# Mutating a nanobody against a bacterial cache domain

The target was a bacterial cache domain-containing protein. Its site combined an acidic helix, neighboring strands and adjoining loops.

Target sequence: MNKAADLINRKGKEAFQEFRVKGSEWFHGTTYLFVYDMNSKVLLNPAFPAREGTMVTGQKDANGKLFHDALIETAADKGSGWVDYMFPKPGQSTPSHKWTYVKSVKIDGEAGLVGSGFYPD

Starting nanobody: QVQLVESGGGLVQAEGSLRLSCLVSGDTFSRSLLGWYRQAPGKQREFVARITPNGVPTYADSVRGRFTISKDNSKKTLYLQMGSLQPEDTAVYYCRLIYFESYWGQGTQVTVSS

The predicted pose of the binder on its target:
């Protein structure tokens, strides 16, 4: 996670092209990076590309958790931390339990966050 | 350094209304995620409402339809209009600014009597 955050802080959105490379350290199996801005706009999601450019404010997971908001709050409160929620695995529509680590980043001078998670099941 | 100062708390009768304000110093107000939280005695602090930099609000289920969050970027002021107040709304209300890091106000007491 620190390596990804350092790349974003140095290169801004230019860092995203290497994060999209399937088979790379950044995108393989159920592992991928995602990035939000402070409006909860999805700036990067290579596993679910149709979500990029959408605003996810107020969206709840299958258990009613405001998980996008929880991700932003965790990054803001501690700079980094873990959040769990229900979200589909790449290529699936049925939600699975997911643990995500998020970290605050600067994206071309604006605040945001980068996240990556795993599915314990 | 960002400073947040809440005002507008007080004692109000049930079914009454109250408007909270939060004056924010610094130059990140318009680009920040802003919110209201509350803490009742003996309870953990809980989310009340949040507003994005471009003005999209989100509410806790317990206040949806009764409370309205808003902001005035030119005055660097965050607002919470509270209507149909009930005794369970009694708490210290805190404003919060999130940009690169989180800042909290010191809180304002709201007490709703029957």
């Amino acid at each position: 996670m620190n390596k990804a955050a350092d790349l974003i802080n140095r290169k801004g959105k230019e860092a995203f092209q290497e994060f999209r490379v399937k088979g790379s350290e950044w995108f393989h199996g159920t592992t991928y990076l995602f990035v939000y801005d402070m409006n909860s706009k999805v700036l990067l999601n290579p596993a679910f590309p149709a979500r990029e450019g959408t605003m996810v404010t107020g969206q709840k997971d299958a258990n009613g958790k405001l998980f996008h908001d929880a991700l932003i709050e965790t990054a803001a409160d501690k700079g980094s931390g873990w959040v769990d929620y229900m979200f589909p695995k790449p290529g699936q529509s049925t939600p699975s339990h997911k643990w995500t680590y998020v970290k605050s980043v600067k994206i071309d001078g604006e605040a945001g966050l980068v996240g990556s998670g795993f599915y314990p099941d | 350094q960002v400073q947040l100062v809440e005002s507008g708390g007080g004692l109000v009768q049930a079914e009454g209304s109250l408007r909270l304000s939060c004056l924010v110093s610094g130059d990140t107000f318009s680009r920040s995620l802003l919110g209201w939280y509350r803490q009742a005695p003996g309870k953990q602090r809980e989310f009340v409402a949040r507003i994005t930099p471009n003005g999209v609000p989100t509410y806790a289920d317990s206040v949806r339809g009764r409370f309205t969050i808003s902001k005035d970027n030119s005055k660097k002021t965050l607002y919470l209009q509270m209507g149909s107040l009930q005794p369970e709304d009694t708490a210290v209300y805190y404003c919060r600014l999130i940009y690169f890091e989180s800042y909290w106000g010191q809180g304002t007491q709201v007490t709703v009597s029957s």

All structures and outcomes here were computed, so they are plausible predictions that no measurement has confirmed. Numbering runs sequentially along each chain, without an antibody scheme.

Initially, binder Arg50 and Arg96 formed salt bridges with the helix, CDR2 lay against the loops, and CDR3 reached the strands. Each design added mutations to the incumbent, the best nanobody so far.

## R96D and I98Y

Predicted affinity fell with R96D and I98Y. In CDR3, Arg96 had paired with target Glu73 and Asp77, while Ile98 had rested on target Met38 and Ala76. No reliable pose emerged. Aspartate plausibly repelled the acidic helix, although its effect was not isolated.

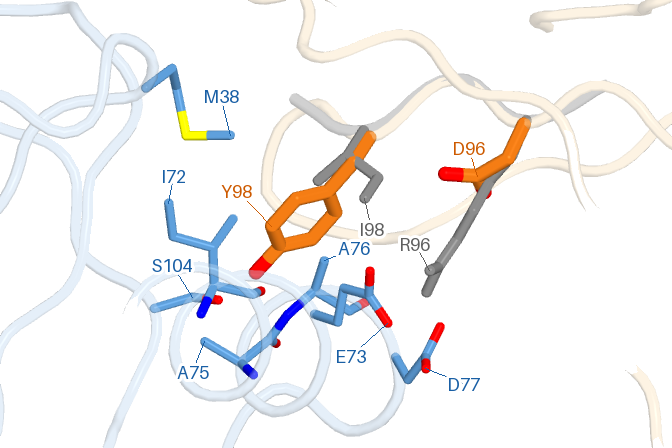
R96D and I98Y laid onto the earlier pose near target Glu73, Ala76 and Asp77, with old side chains gray, new ones orange and target residues blue. The close-ups each come from a single predicted structure, whose polar contacts are dashed; the text follows the consensus of the predictions, so the two can differ.

## V56N and S102Y

The V56N and S102Y design was expected to be a weaker binder. Val56 in CDR2 had touched target Thr57, and Ser102 in CDR3 had hydrogen-bonded to target Ala76 and Asp77. Tyrosine may have crowded that close approach, but the new geometry was uncertain.

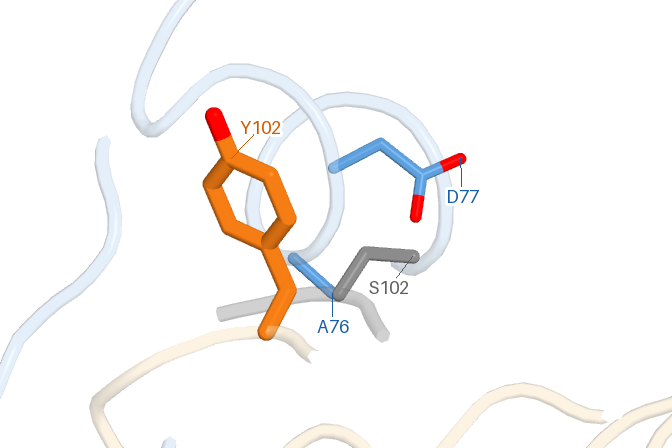
S102Y beside target Ala76 and Asp77.

## P53L and I98V

Together, P53L and I98V were computed to be unfavorable. Pro53 in CDR2 had lain against target Met38 and Asn39. The design could not be placed confidently; losing proline may have loosened the loop, while valine offered less reach toward target Ala76.

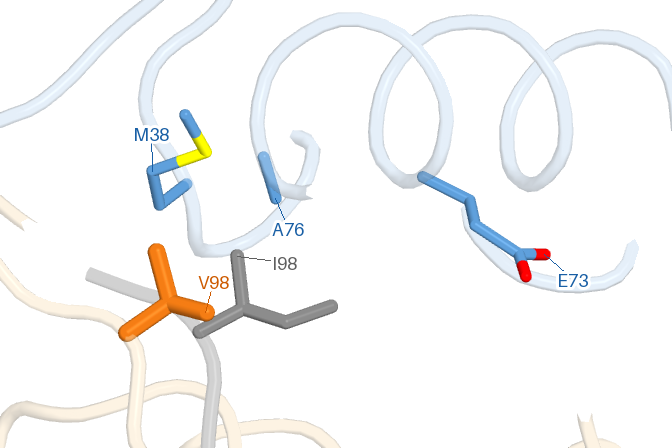
I98V near target Met38 and Ala76.

## T58Y and Y99E

With T58Y and Y99E, predicted affinity decreased. Thr58 in CDR2 had contacted target Gly58 and Leu66, and Tyr99 in CDR3 had hydrogen-bonded to target Glu110. Repulsion between glutamates was a reasonable explanation, though no dependable pose supported it.

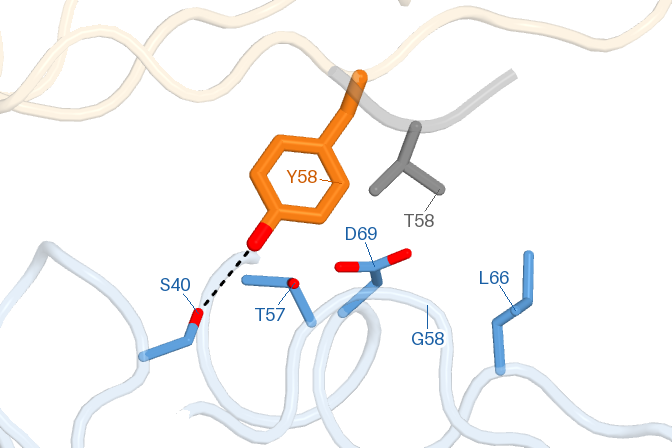
T58Y near target Gly58 and Leu66.

## S32A and F100L

Predicted affinity rose with S32A and F100L, and this design became the incumbent. In CDR3, Phe100 had leaned on target Lys106, Glu110 and Ala111. Leu100 kept the alanine contact and added a backbone hydrogen bond to target Ser104, perhaps because a smaller side chain let the loop settle against the strand. Position 32 in CDR1 made no persistent contact before or after, but an indirect contribution remained possible.

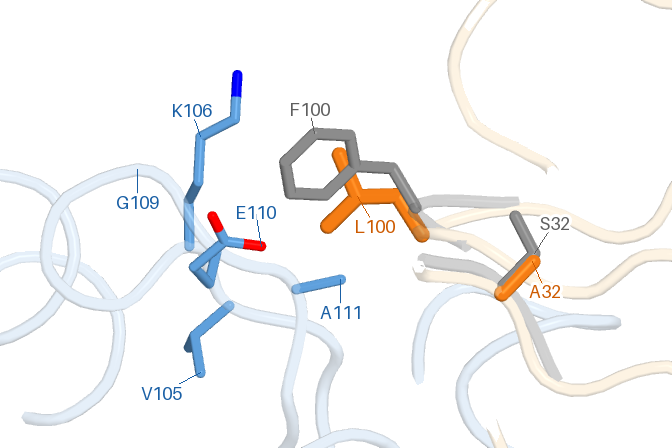
S32A and F100L, shown with target Lys106, Glu110 and Ala111.

## R50L and R96Y

R50L with R96Y was computed to be strongly unfavorable. Binder Arg50 had formed salt bridges with target Asp69 and Glu73, and binder Arg96 with target Glu73 and Asp77. No clear pose resulted, probably because neutral replacements could not complement the acidic helix.

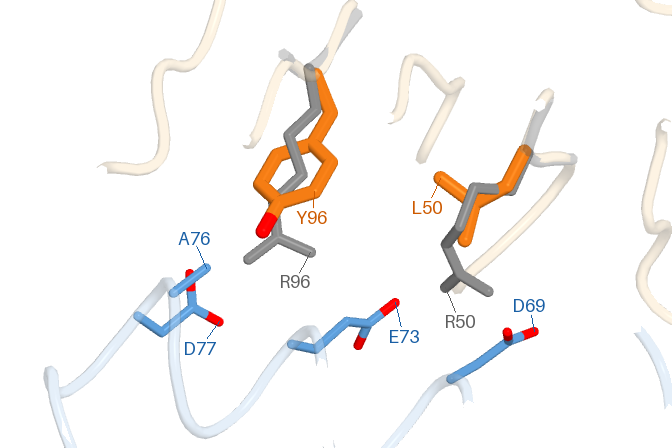
R50L and R96Y overlaid on the earlier pose beside target Asp69, Glu73 and Asp77.

## Y99W and S102P

Predicted affinity fell sharply with Y99W and S102P. Binder Tyr99 had hydrogen-bonded to target Glu110 and the Ala111 backbone, and binder Ser102 to target Asp77. Proline lacks both a hydroxyl and a backbone NH, which made it a suspect, but the unresolved pose left the cause open.

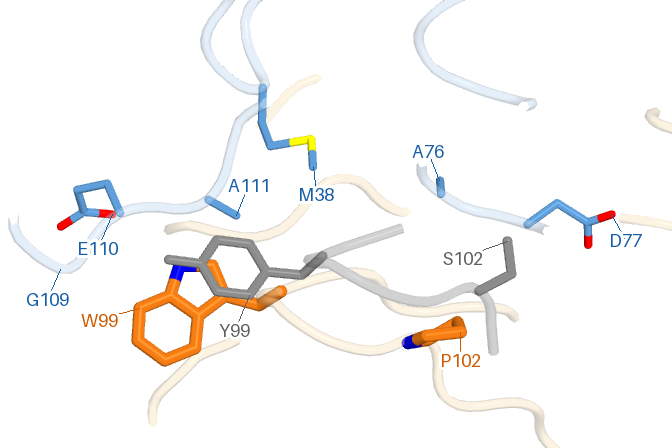
Y99W and S102P with target Asp77, Glu110 and Ala111.

## V56L and Y99S

The design carrying V56L and Y99S was far inferior by the score and had no trustworthy pose. Leucine enlarged the side chain beside target Thr57. Serine kept a hydroxyl but probably could not replace the tyrosine ring against target Ala111.

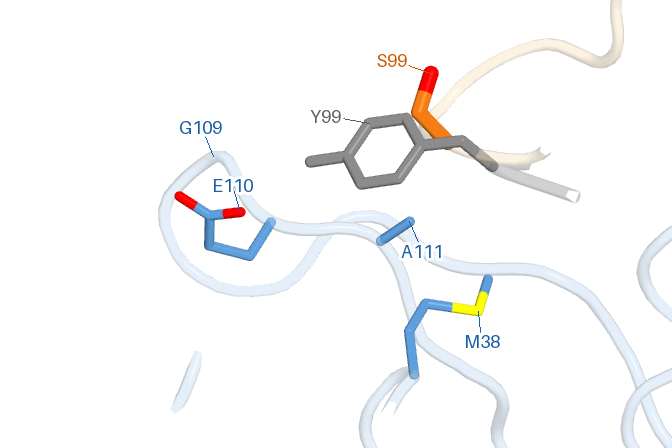
Y99S near target Glu110 and Ala111.

## R96Y and Y99L

R96Y and Y99L were expected to give a much weaker binder. They removed the charge facing target Glu73 and Asp77 and the aromatic hydroxyl near target Glu110. Either loss could have mattered, and the new contacts could not be established.

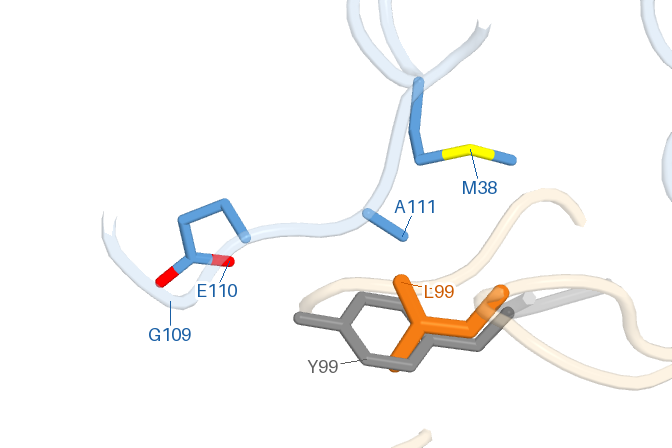
Y99L superimposed on the earlier pose near target Glu110 and Ala111.

## Y99R and L100T

After Y99R and L100T, predicted affinity decreased greatly. Arginine might have paired with target Glu110, yet no convincing complex formed. Both original residues had packed against target Ala111, suggesting that these more polar replacements suited that surface poorly.

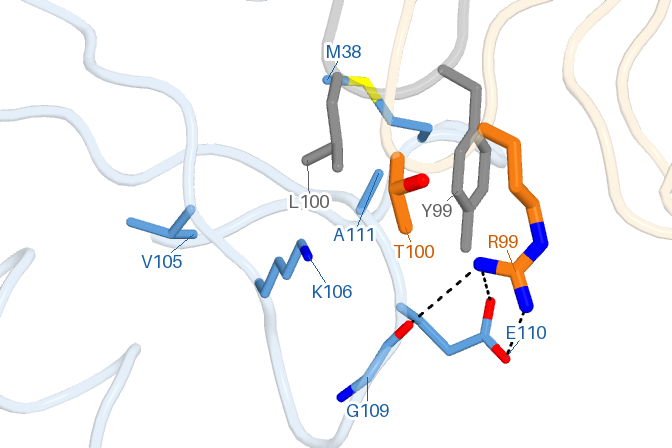
Y99R and L100T beside target Lys106, Glu110 and Ala111.

## T58S and I98Y

The T58S and I98Y design was inferior by the score. Binder Tyr98 kept the contacts with target Met38 and Ala76 and added a hydrogen bond to target Ser104. However, binder Ser58 lost threonine's contact with target Leu66, and binder Arg50 and Thr52 also lost packing. Losses along CDR2 may have outweighed gains along CDR3.

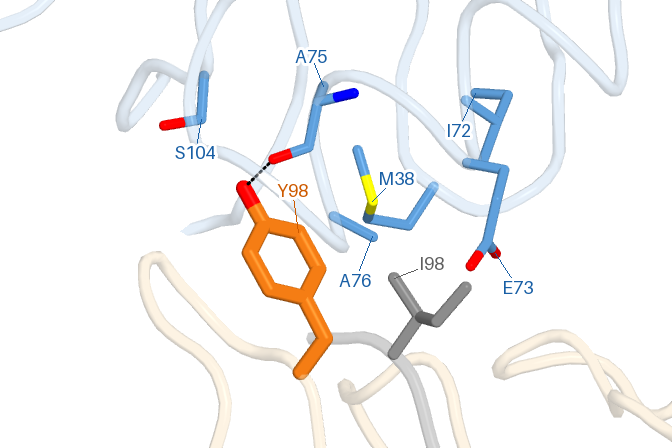
I98Y among target Met38, Ala76 and Ser104.

## R31V and L33F

R31V and L33F, both in CDR1, were computed to be highly unfavorable. Valine could not keep the salt bridge from binder Arg31 to target Glu110. Binder Leu33 had only grazed target Met38 and Ile72; without a reliable pose, whether phenylalanine fitted there remained unknown.

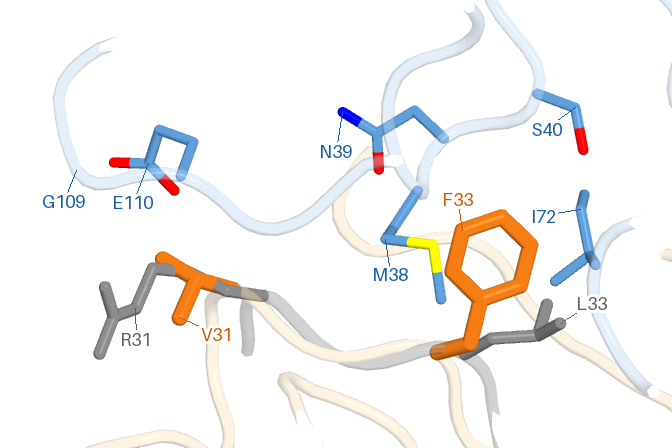
R31V and L33F with target Met38, Ile72 and Glu110.

## I98Y and Y99W

Predicted affinity rose sharply with I98Y and Y99W, which joined S32A and F100L in the new incumbent. Binder Tyr98 retained packing against target Met38 and Ala76, extended it to Ala75, and hydrogen-bonded to target Ser104. Binder Trp99 exchanged tyrosine's hydrogen bonds for broader packing across target Lys106, Gly109, Glu110 and Ala111.

Nearby, binder Leu100 gained contact with target Val105 and Lys106, and binder Ser102 bonded to the backbone of target Ala76. Some CDR2 packing disappeared, as did the salt bridge from binder Asp61 to target Lys60.

Each mutation had appeared earlier in an inferior design. Their previous partners may have masked a benefit, or the two rings may have worked cooperatively.

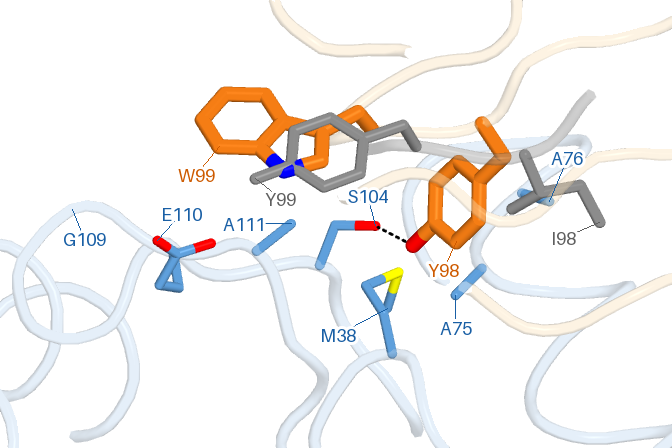
I98Y and Y99W with target Met38, Ala75, Ser104 and Glu110.

## T52Y and R96L

T52Y plus R96L was far inferior to the incumbent by the score. Binder Thr52 had touched target Asn39, and binder Arg96 had paired with target Glu73. The pose became uncertain, possibly through crowding in CDR2 or loss of that salt bridge.

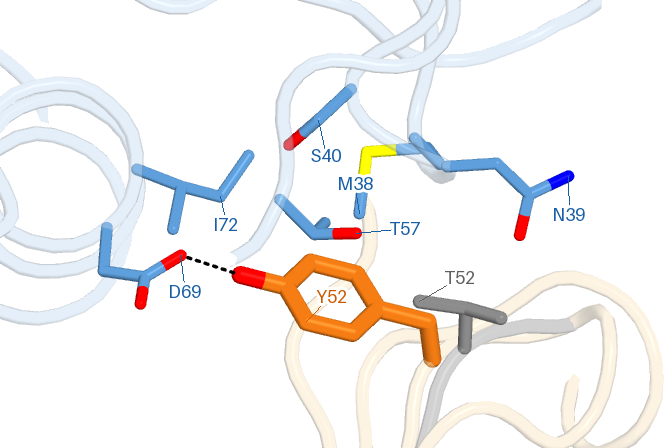
T52Y near target Met38, Asn39 and Thr57.

## L100I and S102N

With L100I and S102N, predicted affinity fell steeply, leaving no dependable pose. Binder Leu100 had made a backbone hydrogen bond to target Ser104, and binder Ser102 had bonded to target Ala76. Isoleucine's branching near the backbone or asparagine's extra length may have disturbed these close fits.

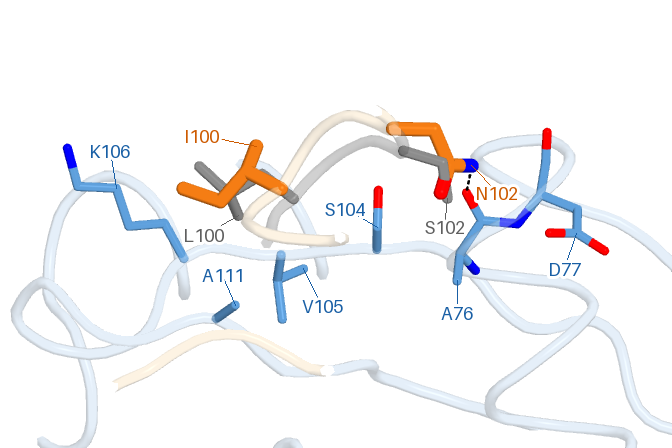
L100I and S102N beside target Ala76, Ser104 and Val105.

## L33Y and Y98S

A much weaker binder was expected from L33Y and Y98S. Tyrosine added bulk at a marginal contact, while serine removed the ring covering target Met38, Ala75 and Ala76. An unfilled space was plausible, although the complex could not be modelled confidently.

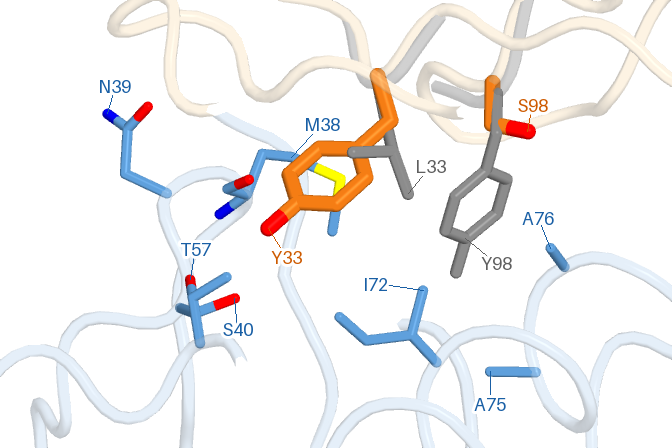
L33Y and Y98S placed on the earlier pose near target Met38, Ile72 and Ala76.

## T52N and Y98R

The combination of T52N and Y98R was computed to be very unfavorable. Asparagine altered the side chain beside target Asn39, and arginine brought charge to the largely nonpolar patch around target Ala76. That mismatch may explain why no clear pose emerged.

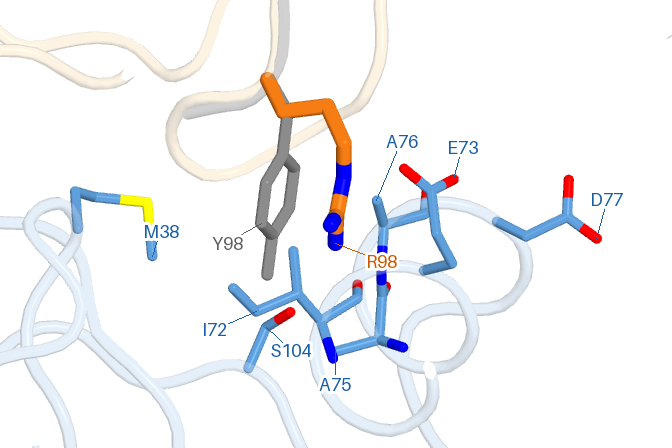
Y98R laid onto the earlier pose near target Met38, Ala75 and Ala76.

## P53R and L100I

Predicted affinity decreased markedly with P53R and L100I, and the binding geometry was unresolved. A long, charged side chain replaced the compact proline against target Met38 and Asn39. Isoleucine may again have fitted poorly beside target Val105, but it was never tested alone.

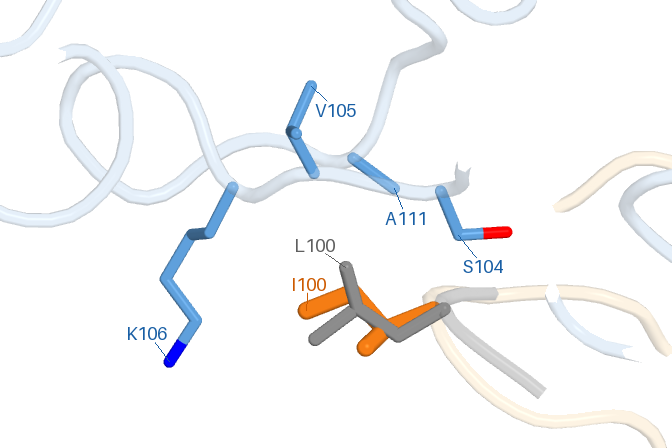
L100I overlaid on the earlier pose beside target Ser104, Val105 and Lys106.

## T52H and Y98L

The T52H and Y98L design was far inferior by the score. Binder His52 traded contact with target Asn39 for packing against target Thr57 and a hydrogen bond to the target Met38 backbone. Binder Leu98 touched only target Ala76, and neighboring binder residues Trp99 and Leu100 lost strand contacts, including the backbone bond to target Ser104. Although binder Arg96 regained its salt bridge to target Asp77, the losses suggested that Tyr98 had helped seat CDR3.

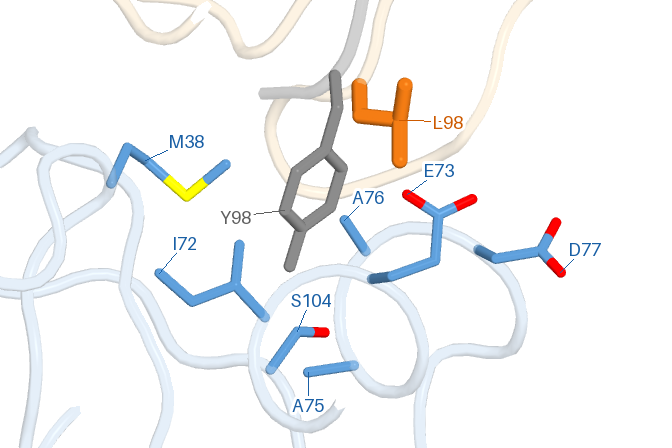
Y98L among target Met38, Ala76 and Ser104.

## What this target wants from a binder

The best design carried S32A, I98Y, Y99W and F100L. It was expected to bind much more strongly than the start, although its modelled interface was only moderately confident.

Final nanobody: QVQLVESGGGLVQAEGSLRLSCLVSGDTFSRALLGWYRQAPGKQREFVARITPNGVPTYADSVRGRFTISKDNSKKTLYLQMGSLQPEDTAVYYCRLYWLESYWGQGTQVTVSS

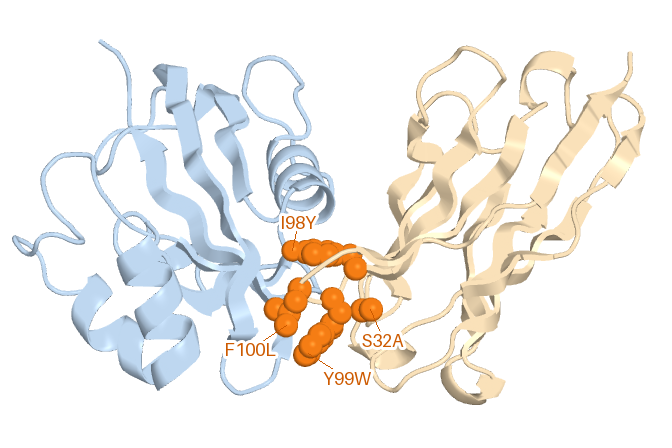
The final complex, with the target pale blue, the binder pale orange and side chains that differ from the start as orange spheres.

The predictions favored a closely fitted, hydrophobic CDR3. Binder Tyr98 supplied a ring for the nonpolar patch and a hydrogen bond to target Ser104, Trp99 a broad face for the strands, and Leu100 aliphatic packing with a backbone hydrogen bond. Small, polar Ser102 suited the approach to the helix.

Around that core, they favored positive charge at binder Arg50 and Arg96 facing the acidic helix, and at binder Arg31 facing target Glu110. Compact Thr52 and Pro53 in CDR2 suited the loop around target Asn39.

The predictions disfavored designs that removed those arginines, put nonaromatic residues at binder position 99, replaced Tyr98, introduced beta branching at 100, or enlarged 33, 52, 53 or 102. Because every mutation came with a partner, these preferences for individual positions remained inferences.